# Substitutions in an antibody Fv designed against ribosomal protein uS8

The target was small ribosomal subunit protein uS8 from the Microgenomates group.

Target sequence: MITDPIADMLSQIKNAFLVKRATLTIPHSKLKEKIIEVLIEEGYLQNLKLKEEGKKKFLEIYLKYLEDGTPAVTDIKRVSKSSLRRYTSKKMFEIDSSLGISILTTSKGVLSDSKAKKLGVGGEIICRVY

Starting heavy and light variable domains, each numbered sequentially: VH: EVQLQQSGPELVKPGASVKISCKASGYTFTNIFMHWVKQSHGKSLEWVGYTYSYFGDTGYNQKFKSKATLTLDNSSRTAYMELRSLTSEDSAVYYCVRPYQERRGKIFYYWGQGTTLTVSS VL: DIKMTQSPSSMYASLGERVTITCKASQGLVFPPSWFQQKPGKSPKTLIYRGSNLQDGVPSRFSGSGSGQDYSLTISSLEYEDMGIYYCLQTYGFVWTFGAGTKLELK

Structure prediction before any mutation:
């Protein structure tokens, strides 16, 4: 039983990188899709395709490797909702971005910390990516 | 520095086939996508398709599925587009294009210099 | 498939004029488009990526804007070197769709 589908997706991505896969296919959800889109936008993943098999929808995620063959993602850490600190727009500068990015849910959608800062919104952190 | 060097101009007769090459330098040839674009009449840009080095995955614009075959040779760092059953409508400039994005950074589009194909009837 | 309707197909403009070129997508774009400039005999050159990000070496008079289905490229004050053909490109799911191009000529 999957109790945290986002944590499961992030673990599958990490495992796929460890074994040097080119792609990973997972069941679709809008939240998963939006997180993957941020990762692509920020250059951590290559691209995605939406696939349908009958009535079921899937995300085919294309993994990204740097020129030397190193995974573009070093690590992804799921931020627990119970321990999560919500950030107002004024507190967004407190998010450490020196090693990577944070992905947040906001009133304007799922955004990276840098894009949320540009749009002047705060939100709740979903994960951190290094 | 990334460079894409395409094969030279081609003058061919209708009904023939041609194979255009695109050699990449300045990076390791792993986990890359190479796209192909047709330019007609000095303006119209049409996407032909892509190849992906990892699984040999290939995608085509439906318009070009029966016209083009896209391949990659990782050992020579060369992408190929074969065009078959040529007609005068295939006369165009063809580009290879490699998109690349740095982590947390910019997106680059590296274009080959173009290969002029002339199909004379 | 996503269609990109670019307008105008051609235009004449005077030096110093503000020029706007538009692309309308047939559906909302997940990844905002890139914009390219092509001069005669040359390969296209990136001006803008992901809708509004200026590429290195591109003058600041170029800007991109828009969201959803509606996107534009603006040249704030036209210069002689800006003549050429301009294209938008969308790239979702590895399917590339170019706008038909806008030929920009000096009046």
């Amino acid at each position: 039983m999957i109790t945290d589908p986002i944590a499961d997706m992030l673990s599958q991505i990490k495992n796929a990188f460890l074994v040097k896969r080119a792609t990973l296919t997972i069941p679709h959800s809008k939240l998963k899709e939006k997180i993957i889109e941020v990762l692509i936008e920020e250059g951590y993943l290559q691209n995605l395709k939406l696939k349908e098999e009958g009535k079921k929808k899937f995300l085919e995620i294309y993994l990204k490797y740097l020129e030397d063959g190193t995974p573009a993602v070093t690590d992804i850490k799921r931020v627990s909702k119970s321990s999560l600190r919500r950030y107002t727009s004024k507190k967004m500068f407190e998010i450490d971005s020196s090693l990577g990015i944070s992905i947040l849910t906001t009133s304007k959608g799922v955004l990276s910390d840098s894009k949320a800062k540009k749009l002047g919104v705060g939100g709740e952190i979903i994960c951190r990516v290094y | 520095e990334v460079q894409l060097q395409q094969s030279g101009p081609e003058l061919v007769k209708p009904g023939a086939s041609v194979k255009i090459s695109c050699k990449a330098s300045g990076y390791t040839f792993t986990n890359i996508f190479m796209h192909w674009v047709k330019q007609s009449h000095g303006k119209s840009l049409e996407w032909v398709g892509y190849t992906y080095s990892y699984f040999g995955d290939t995608g085509y614009n439906q318009k070009f599925k029966s016209k083009a075959t896209l391949t990659l040779d990782n050992s020579s760092r060369t992408a190929y587009m074969e065009l078959r059953s040529l007609t005068s409508e295939d006369s165009a400039v063809y580009y290879c294009v490699r998109p690349y994005q740095e982590r947390r950074g910019k997106i680059f589009y590296y274009w080959g210099q173009g290969t002029t194909l002339t199909v004379s009837s | 498939d996503i269609k990109m309707t670019q307008s105008p197909s051609s235009m004449y403009a005077s030096l110093g004029e503000r020029v706007t070129i538009t692309c309308k997508a047939s559906q909302g774009l997940v990844f905002p488009p890139s914009w390219f400039q092509q001069k005669p005999g040359k390969s296209p050159k990136t001006l803008i990526y992901r809708g509004s990000n200026l590429q290195d070496g591109v003058p600041s008079r170029f800007s991109g804007s828009g969201s959803g289905q509606d996107y534009s490229l603006t040249i704030s004050s036209l210069e002689y070197e800006d003549m050429g053909i301009y294209y938008c490109l969308q790239t979702y799911g590895f399917v590339w769709t170019f706008g038909a191009g806008t030929k920009l000529e000096l009046k």

All structures and effects on binding were computed rather than measured, and may be mistaken.

Round 1. Light Y92→I replaced a CDR-L3 tyrosine that rested against target L48. The variant ranked lower, and the starting design remained the template. Isoleucine kept no consistent contact with the target, suggesting that its shorter, branched side chain could not cover the distance spanned by the aromatic ring.

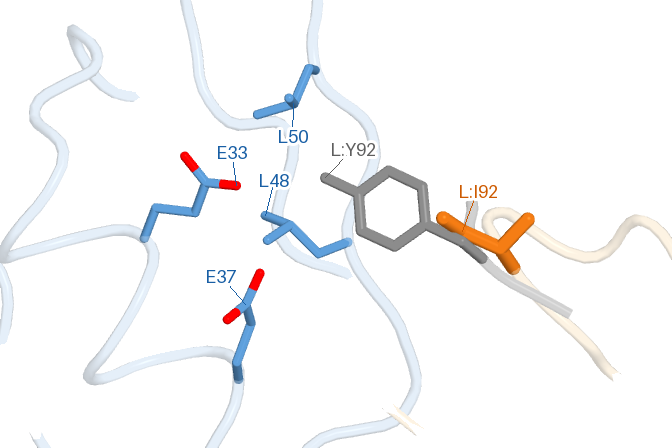
Light Y92→I, with the old side chain in gray, the new one in orange, and target E33, E37, L48 and L50 in blue. Here and below, any dashes link polar atoms that lie close in one sampled model; the text goes by what most predictions agree on, which may be fewer bonds.

Round 2. Heavy E102→R reversed the charge of a CDR-H3 residue that only grazed target E42, G43 and K64. The substitution was predicted to be neutral and was not kept. Arginine brushed the same residues, while heavy Y27 lost its packing against target E67. Charge appeared to matter little at this lightly engaged position.

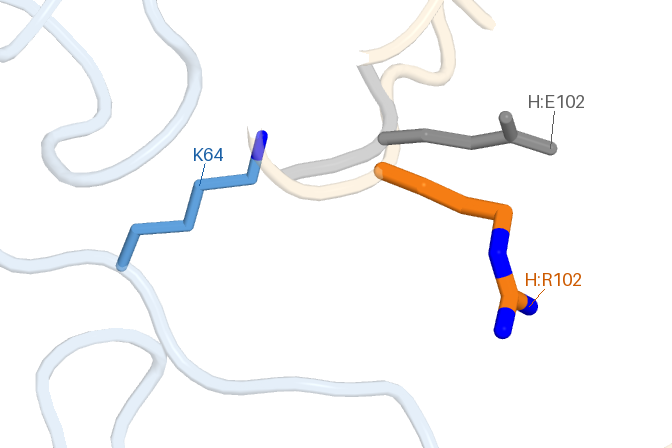
Heavy E102→R, shown with target K64.

Round 3. Light R50→V altered a CDR-L2 arginine in marginal contact with target I40 and E41. This design ranked far lower and was discarded. Valine had no stable target contact, and the main-chain hydrogen bond between heavy R104 and target E42 disappeared. New hydrogen bonds from heavy R103 to target P71 and from light T91 to target N47 evidently did not compensate. The long arginine may have helped to position the neighboring loops.

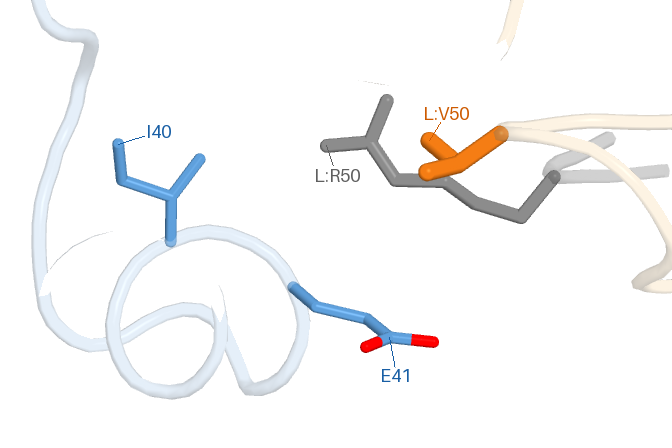
Light R50→V, shown with target I40 and E41.

Round 4. Heavy G26→L added a side chain at a CDR-H1 position with no persistent target contact. The ranking was essentially unchanged, and the template stood. Leucine did not engage the target either, which probably explained its lack of effect, although light Y92 no longer lay against target L48.

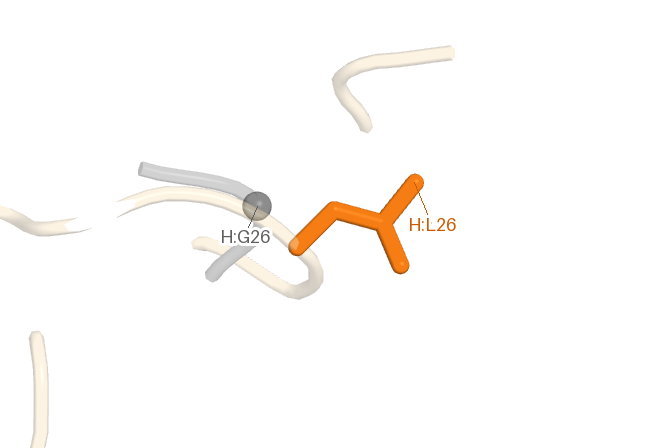
Heavy G26→L, with no target residue near enough to be drawn.

Round 5. Heavy R103→P replaced a CDR-H3 arginine that leaned on target Y44 and hydrogen-bonded to the backbone of target A72. Predicted to be beneficial, the substitution was carried into the template. Proline nestled among target G43, Y44, L66 and A72. Its compact ring plausibly suited this largely nonpolar patch and steadied the loop, offsetting the loss of the A72 hydrogen bond and of another from heavy R104 to the backbone of target G100.

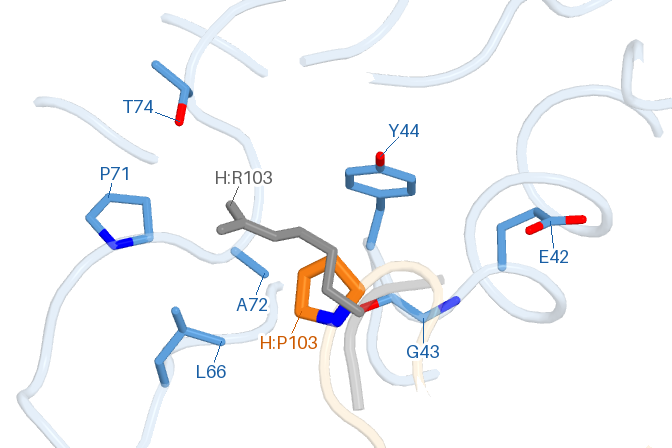
Heavy R103→P among target E42, G43, Y44, L66, P71, A72 and T74.

Round 6. Light R50→Y changed the CDR-L2 arginine, which in the current template lay against target E41. The predicted effect was neutral, so arginine stayed. Tyrosine preserved that packing, though the salt bridge from heavy D57 to target K49 and a hydrogen bond from light Y92 to target E37 were lost. A large side chain able to reach target E41 seemed sufficient, even without a positive charge.

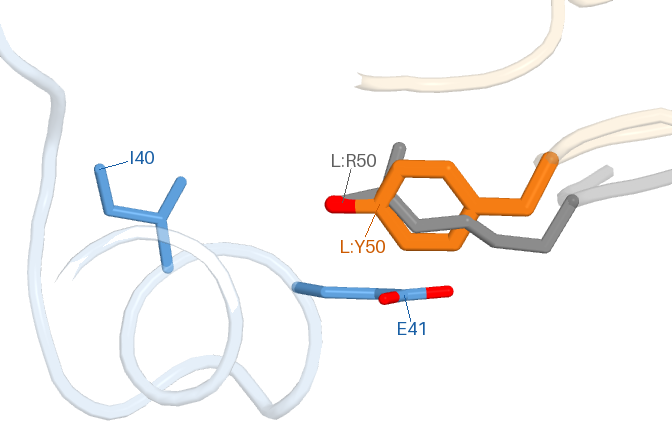
Light R50→Y beside target I40 and E41.

Round 7. Heavy Q101→Y, light Y92→K and light F94→M were made together. In CDR-H3, heavy Q101 had contacted target G43 and formed hydrogen bonds to the backbone of target E41 and, through its own backbone, to target K64. Light Y92 had packed against and hydrogen-bonded to target E37, and light F94 had covered target N47, K49 and Y62. The combination ranked far lower and was dropped. The Fv could not be placed reliably on the target, so no new contacts could be read and no single substitution could be blamed.

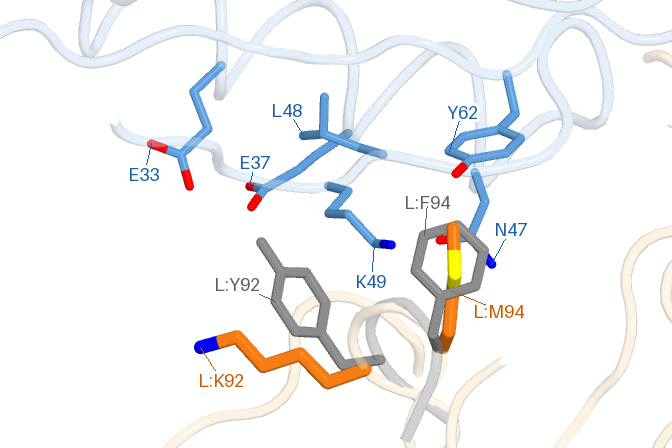
Light F94→M and Y92→K, shown with target E33, E37, N47, L48, K49 and Y62.

Round 8. Light R50→E put an acidic residue in place of the arginine resting on target E41. It was predicted to be strongly deleterious, and the template was retained. Glutamate only skimmed target E41, and light F31 came away from target E37, although the light T91 backbone gained a hydrogen bond to target N47. Repulsion from this acidic helix was a likely cause. Together with valine and tyrosine, the result suggested a need for reach without negative charge.

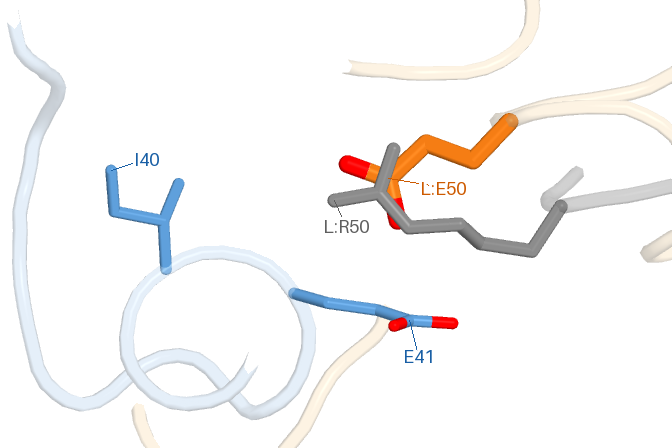
Light R50→E, shown with target I40 and E41.

Round 9. Heavy Y50→L replaced a CDR-H2 tyrosine that hydrogen-bonded to target K49. The variant ranked level with the template and was not adopted. Leucine made no lasting contact, heavy D57 lost its bonds to target K49 and Y62, and heavy Y54 stopped packing against target A22. Meanwhile, heavy R104 gained hydrogen bonds to the backbone of target S98 and G100, which may have balanced these losses.

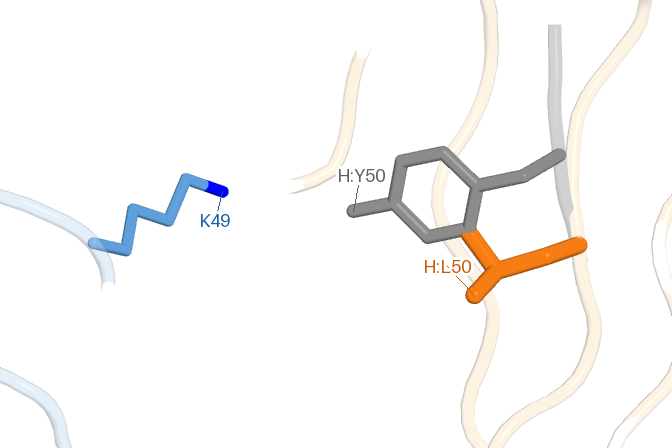
Heavy Y50→L beside target K49.

Round 10. Heavy E102→D shortened the CDR-H3 glutamate, then in faint contact with target E42, G43 and L66. The design ranked much lower and was set aside. Aspartate only brushed target K64, heavy P103 lost its packing against target G43 and Y44, and heavy Y52 lost its packing against target Y62. Since the charge was unchanged, a carboxylate closer to the main chain may have distorted the loop.

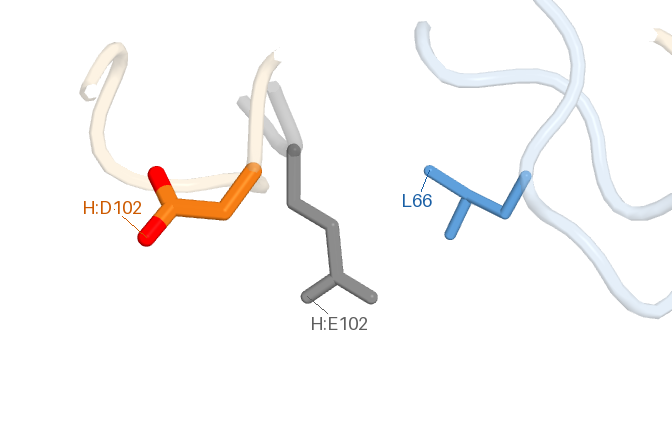
Heavy E102→D, shown with target L66.

Round 11. Heavy Y100→R exchanged a CDR-H3 tyrosine that lay against target E67. The prediction was markedly deleterious, and tyrosine was kept. Arginine formed a salt bridge with target E67, and light R50 and T91 gained hydrogen bonds to target E41 and N47, respectively. However, heavy Y52 parted from target Y62, and the salt bridge from heavy D57 to target K49 broke. The new ion pair may have shifted the Fv, but the contacts alone did not explain so large a drop.

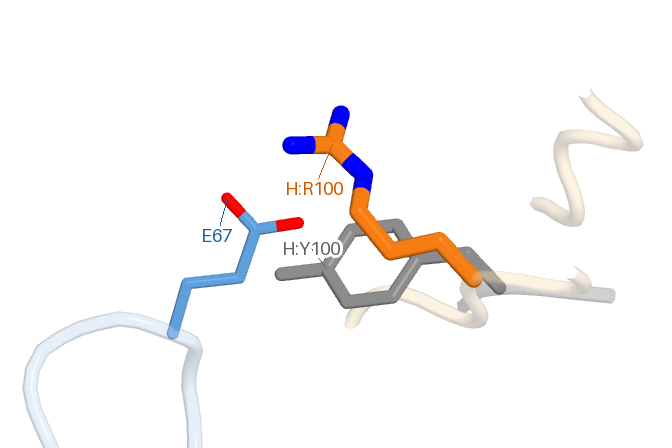
Heavy Y100→R beside target E67.

Round 12. Heavy F55→S removed a CDR-H2 aromatic ring that sat against target A22. This variant ranked higher and became the template. Serine scarcely reached target A22, but the adjacent heavy Y54 now contacted target Y65, and heavy R104 regained its hydrogen bond to the backbone of target G100. Less bulk here may have let the surrounding residues settle more favorably.

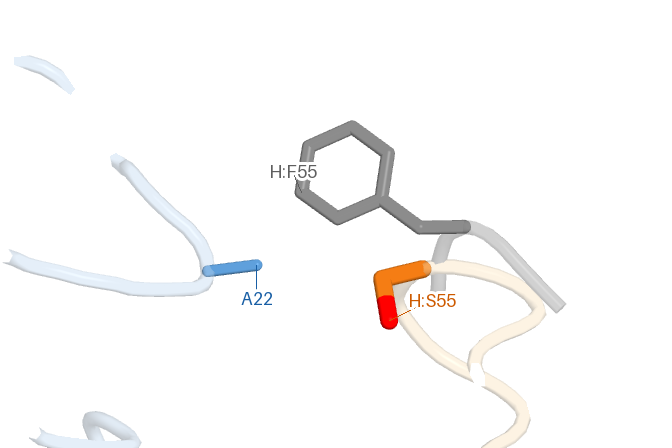
Heavy F55→S, shown with target A22.

Round 13. Heavy E102→K placed a lysine where glutamate lightly touched target E42 and G43. It was predicted to be neutral and was not carried forward. Lysine made similarly slight contact with target E42, G43 and E67, and heavy N31 gained a hydrogen bond to target Q46. With glutamate, arginine and lysine tolerated but aspartate not, length seemed to count for more than charge.

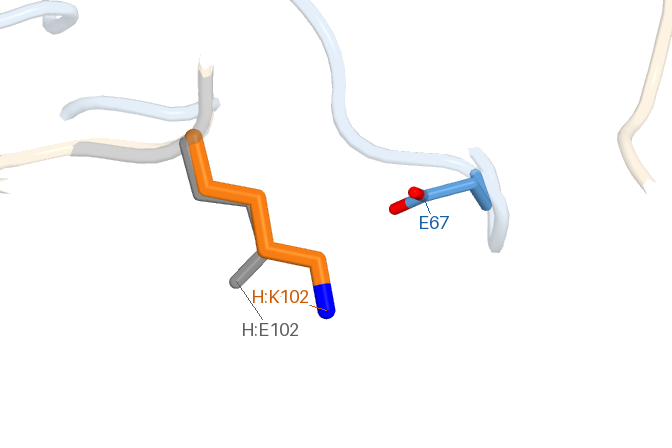
Heavy E102→K, shown with target E67.

Round 14. Heavy Y27→F, heavy Y54→G and light F94→G were introduced together. Heavy Y27 in CDR-H1 had rested on target E67, while heavy Y54 had contacted target A22 and Y65 and hydrogen-bonded to the backbone of target K20. Light F94 had lain across target N47, K49 and Y62. The set was predicted to be beneficial, and all three entered the template. Heavy F27 and G54 only grazed target E67 and A22, respectively, while the light G94 backbone hydrogen-bonded to target N47. The backbones of heavy T28 and N31 gained hydrogen bonds to target E67 and Q46, and heavy F33 reached target N47. Removing bulk may have allowed a closer main-chain approach, though the individual contributions were not separated.

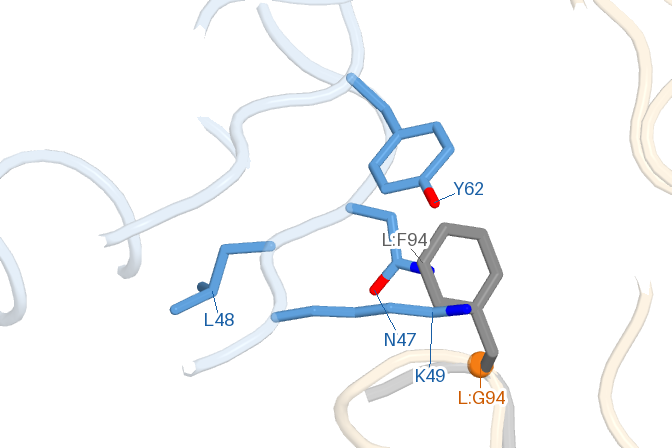
Light F94→G, shown with target N47, L48, K49 and Y62.

Round 15. Light G94→A added a methyl group to the glycine whose backbone bonded to target N47. The ranking hardly moved, and glycine remained. Alanine made the same hydrogen bond, consistent with a main-chain interaction that either small residue could supply.

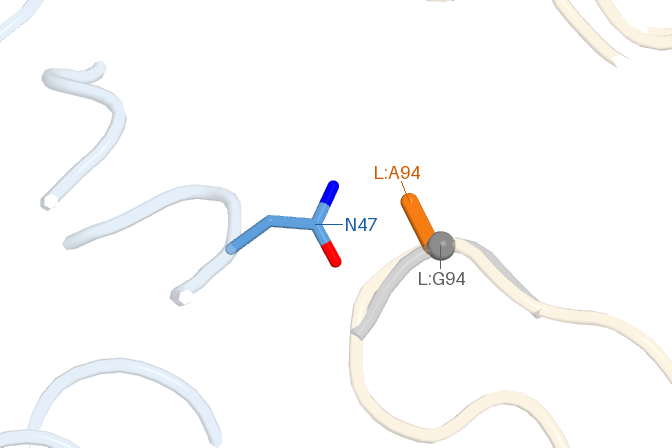
Light G94→A beside target N47.

Round 16. Heavy P103→R restored the original arginine in place of the proline seated among target G43, Y44, L66 and A72. The reversion was predicted to be neutral, and the template kept proline. Arginine lay against target Y44 and A72 and again bonded to the A72 backbone. Elsewhere, light R50 lost its packing against target E41, and heavy D57 came near the like-charged target E60. The earlier advantage of proline thus appeared to depend on the rest of the design.

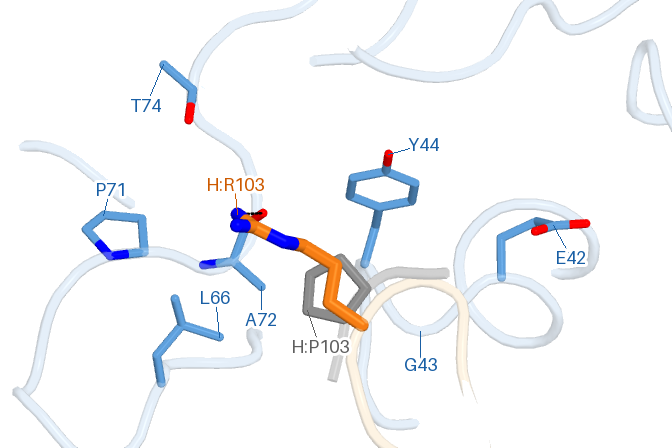
Heavy P103→R among target E42, G43, Y44, L66, P71, A72 and T74.

Round 17. Heavy F27→Y, heavy Y100→F and light P32→A changed three residues with only glancing contacts, the heavy pair with target E67 and the CDR-L1 proline with target E41. The design ranked about the same as the template and was not retained. Heavy Y27 packed against target E67, heavy F100 skimmed target Y65 and E67, and light A32 had no sustained contact. Heavy T28 lost its hydrogen bond to the backbone of target E67, and heavy D57 approached target E60. Small gains and losses may have canceled.

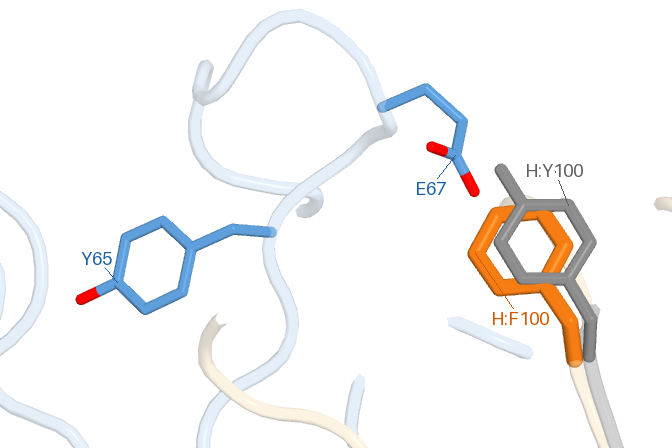
Heavy Y100→F, shown with target Y65 and E67.

The best design was the template from round 14, carrying heavy Y27→F, Y54→G, F55→S and R103→P together with light F94→G. It ranked far higher than the starting design, and its interface was predicted with confidence.

Final sequences: VH: EVQLQQSGPELVKPGASVKISCKASGFTFTNIFMHWVKQSHGKSLEWVGYTYSGSGDTGYNQKFKSKATLTLDNSSRTAYMELRSLTSEDSAVYYCVRPYQEPRGKIFYYWGQGTTLTVSS VL: DIKMTQSPSSMYASLGERVTITCKASQGLVFPPSWFQQKPGKSPKTLIYRGSNLQDGVPSRFSGSGSGQDYSLTISSLEYEDMGIYYCLQTYGGVWTFGAGTKLELK

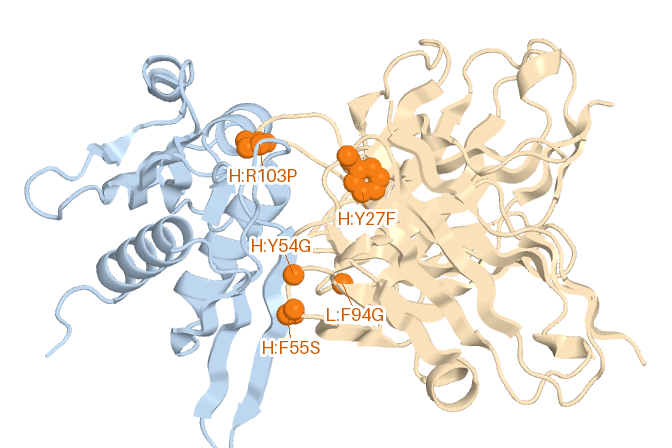
The final complex, with the target in pale blue, the Fv in pale orange, and side chains that differ from the start as orange spheres.

The predictions favored a binder with CDR-H3 laid along target E41 to Y44. Heavy Q101 and R104 supplied long polar side chains that bonded to the target backbone, although neither was varied alone. Heavy 103 covered target Y44 and A72 with proline or, in the final setting, about equally well with arginine. Heavy 102 accepted long side chains of either charge. On the acidic helix bearing target E37 and E41, light V30 and F31 provided nonpolar packing, tyrosine was preferred to isoleucine at light 92, and light 50 called for a large residue such as arginine or tyrosine.

Along target Q46, N47, K49 and Y62, the modelled interface relied on aromatic heavy F33, Y50 and Y52 and acidic heavy D57, although the tyrosine at heavy 50 was replaceable. Heavy T28 and R98 held target E67 through hydrogen bonding and a salt bridge. A small residue was favored at heavy 55 and, as part of a combined change, at heavy 54 and light 94, with the backbone of light G93 and G94 meeting target N47. The predictions argued against valine or glutamate at light 50, aspartate at heavy 102, the joint replacement of heavy 101, light 92 and light 94 made in round 7, and arginine at heavy 100, despite the salt bridge it offered.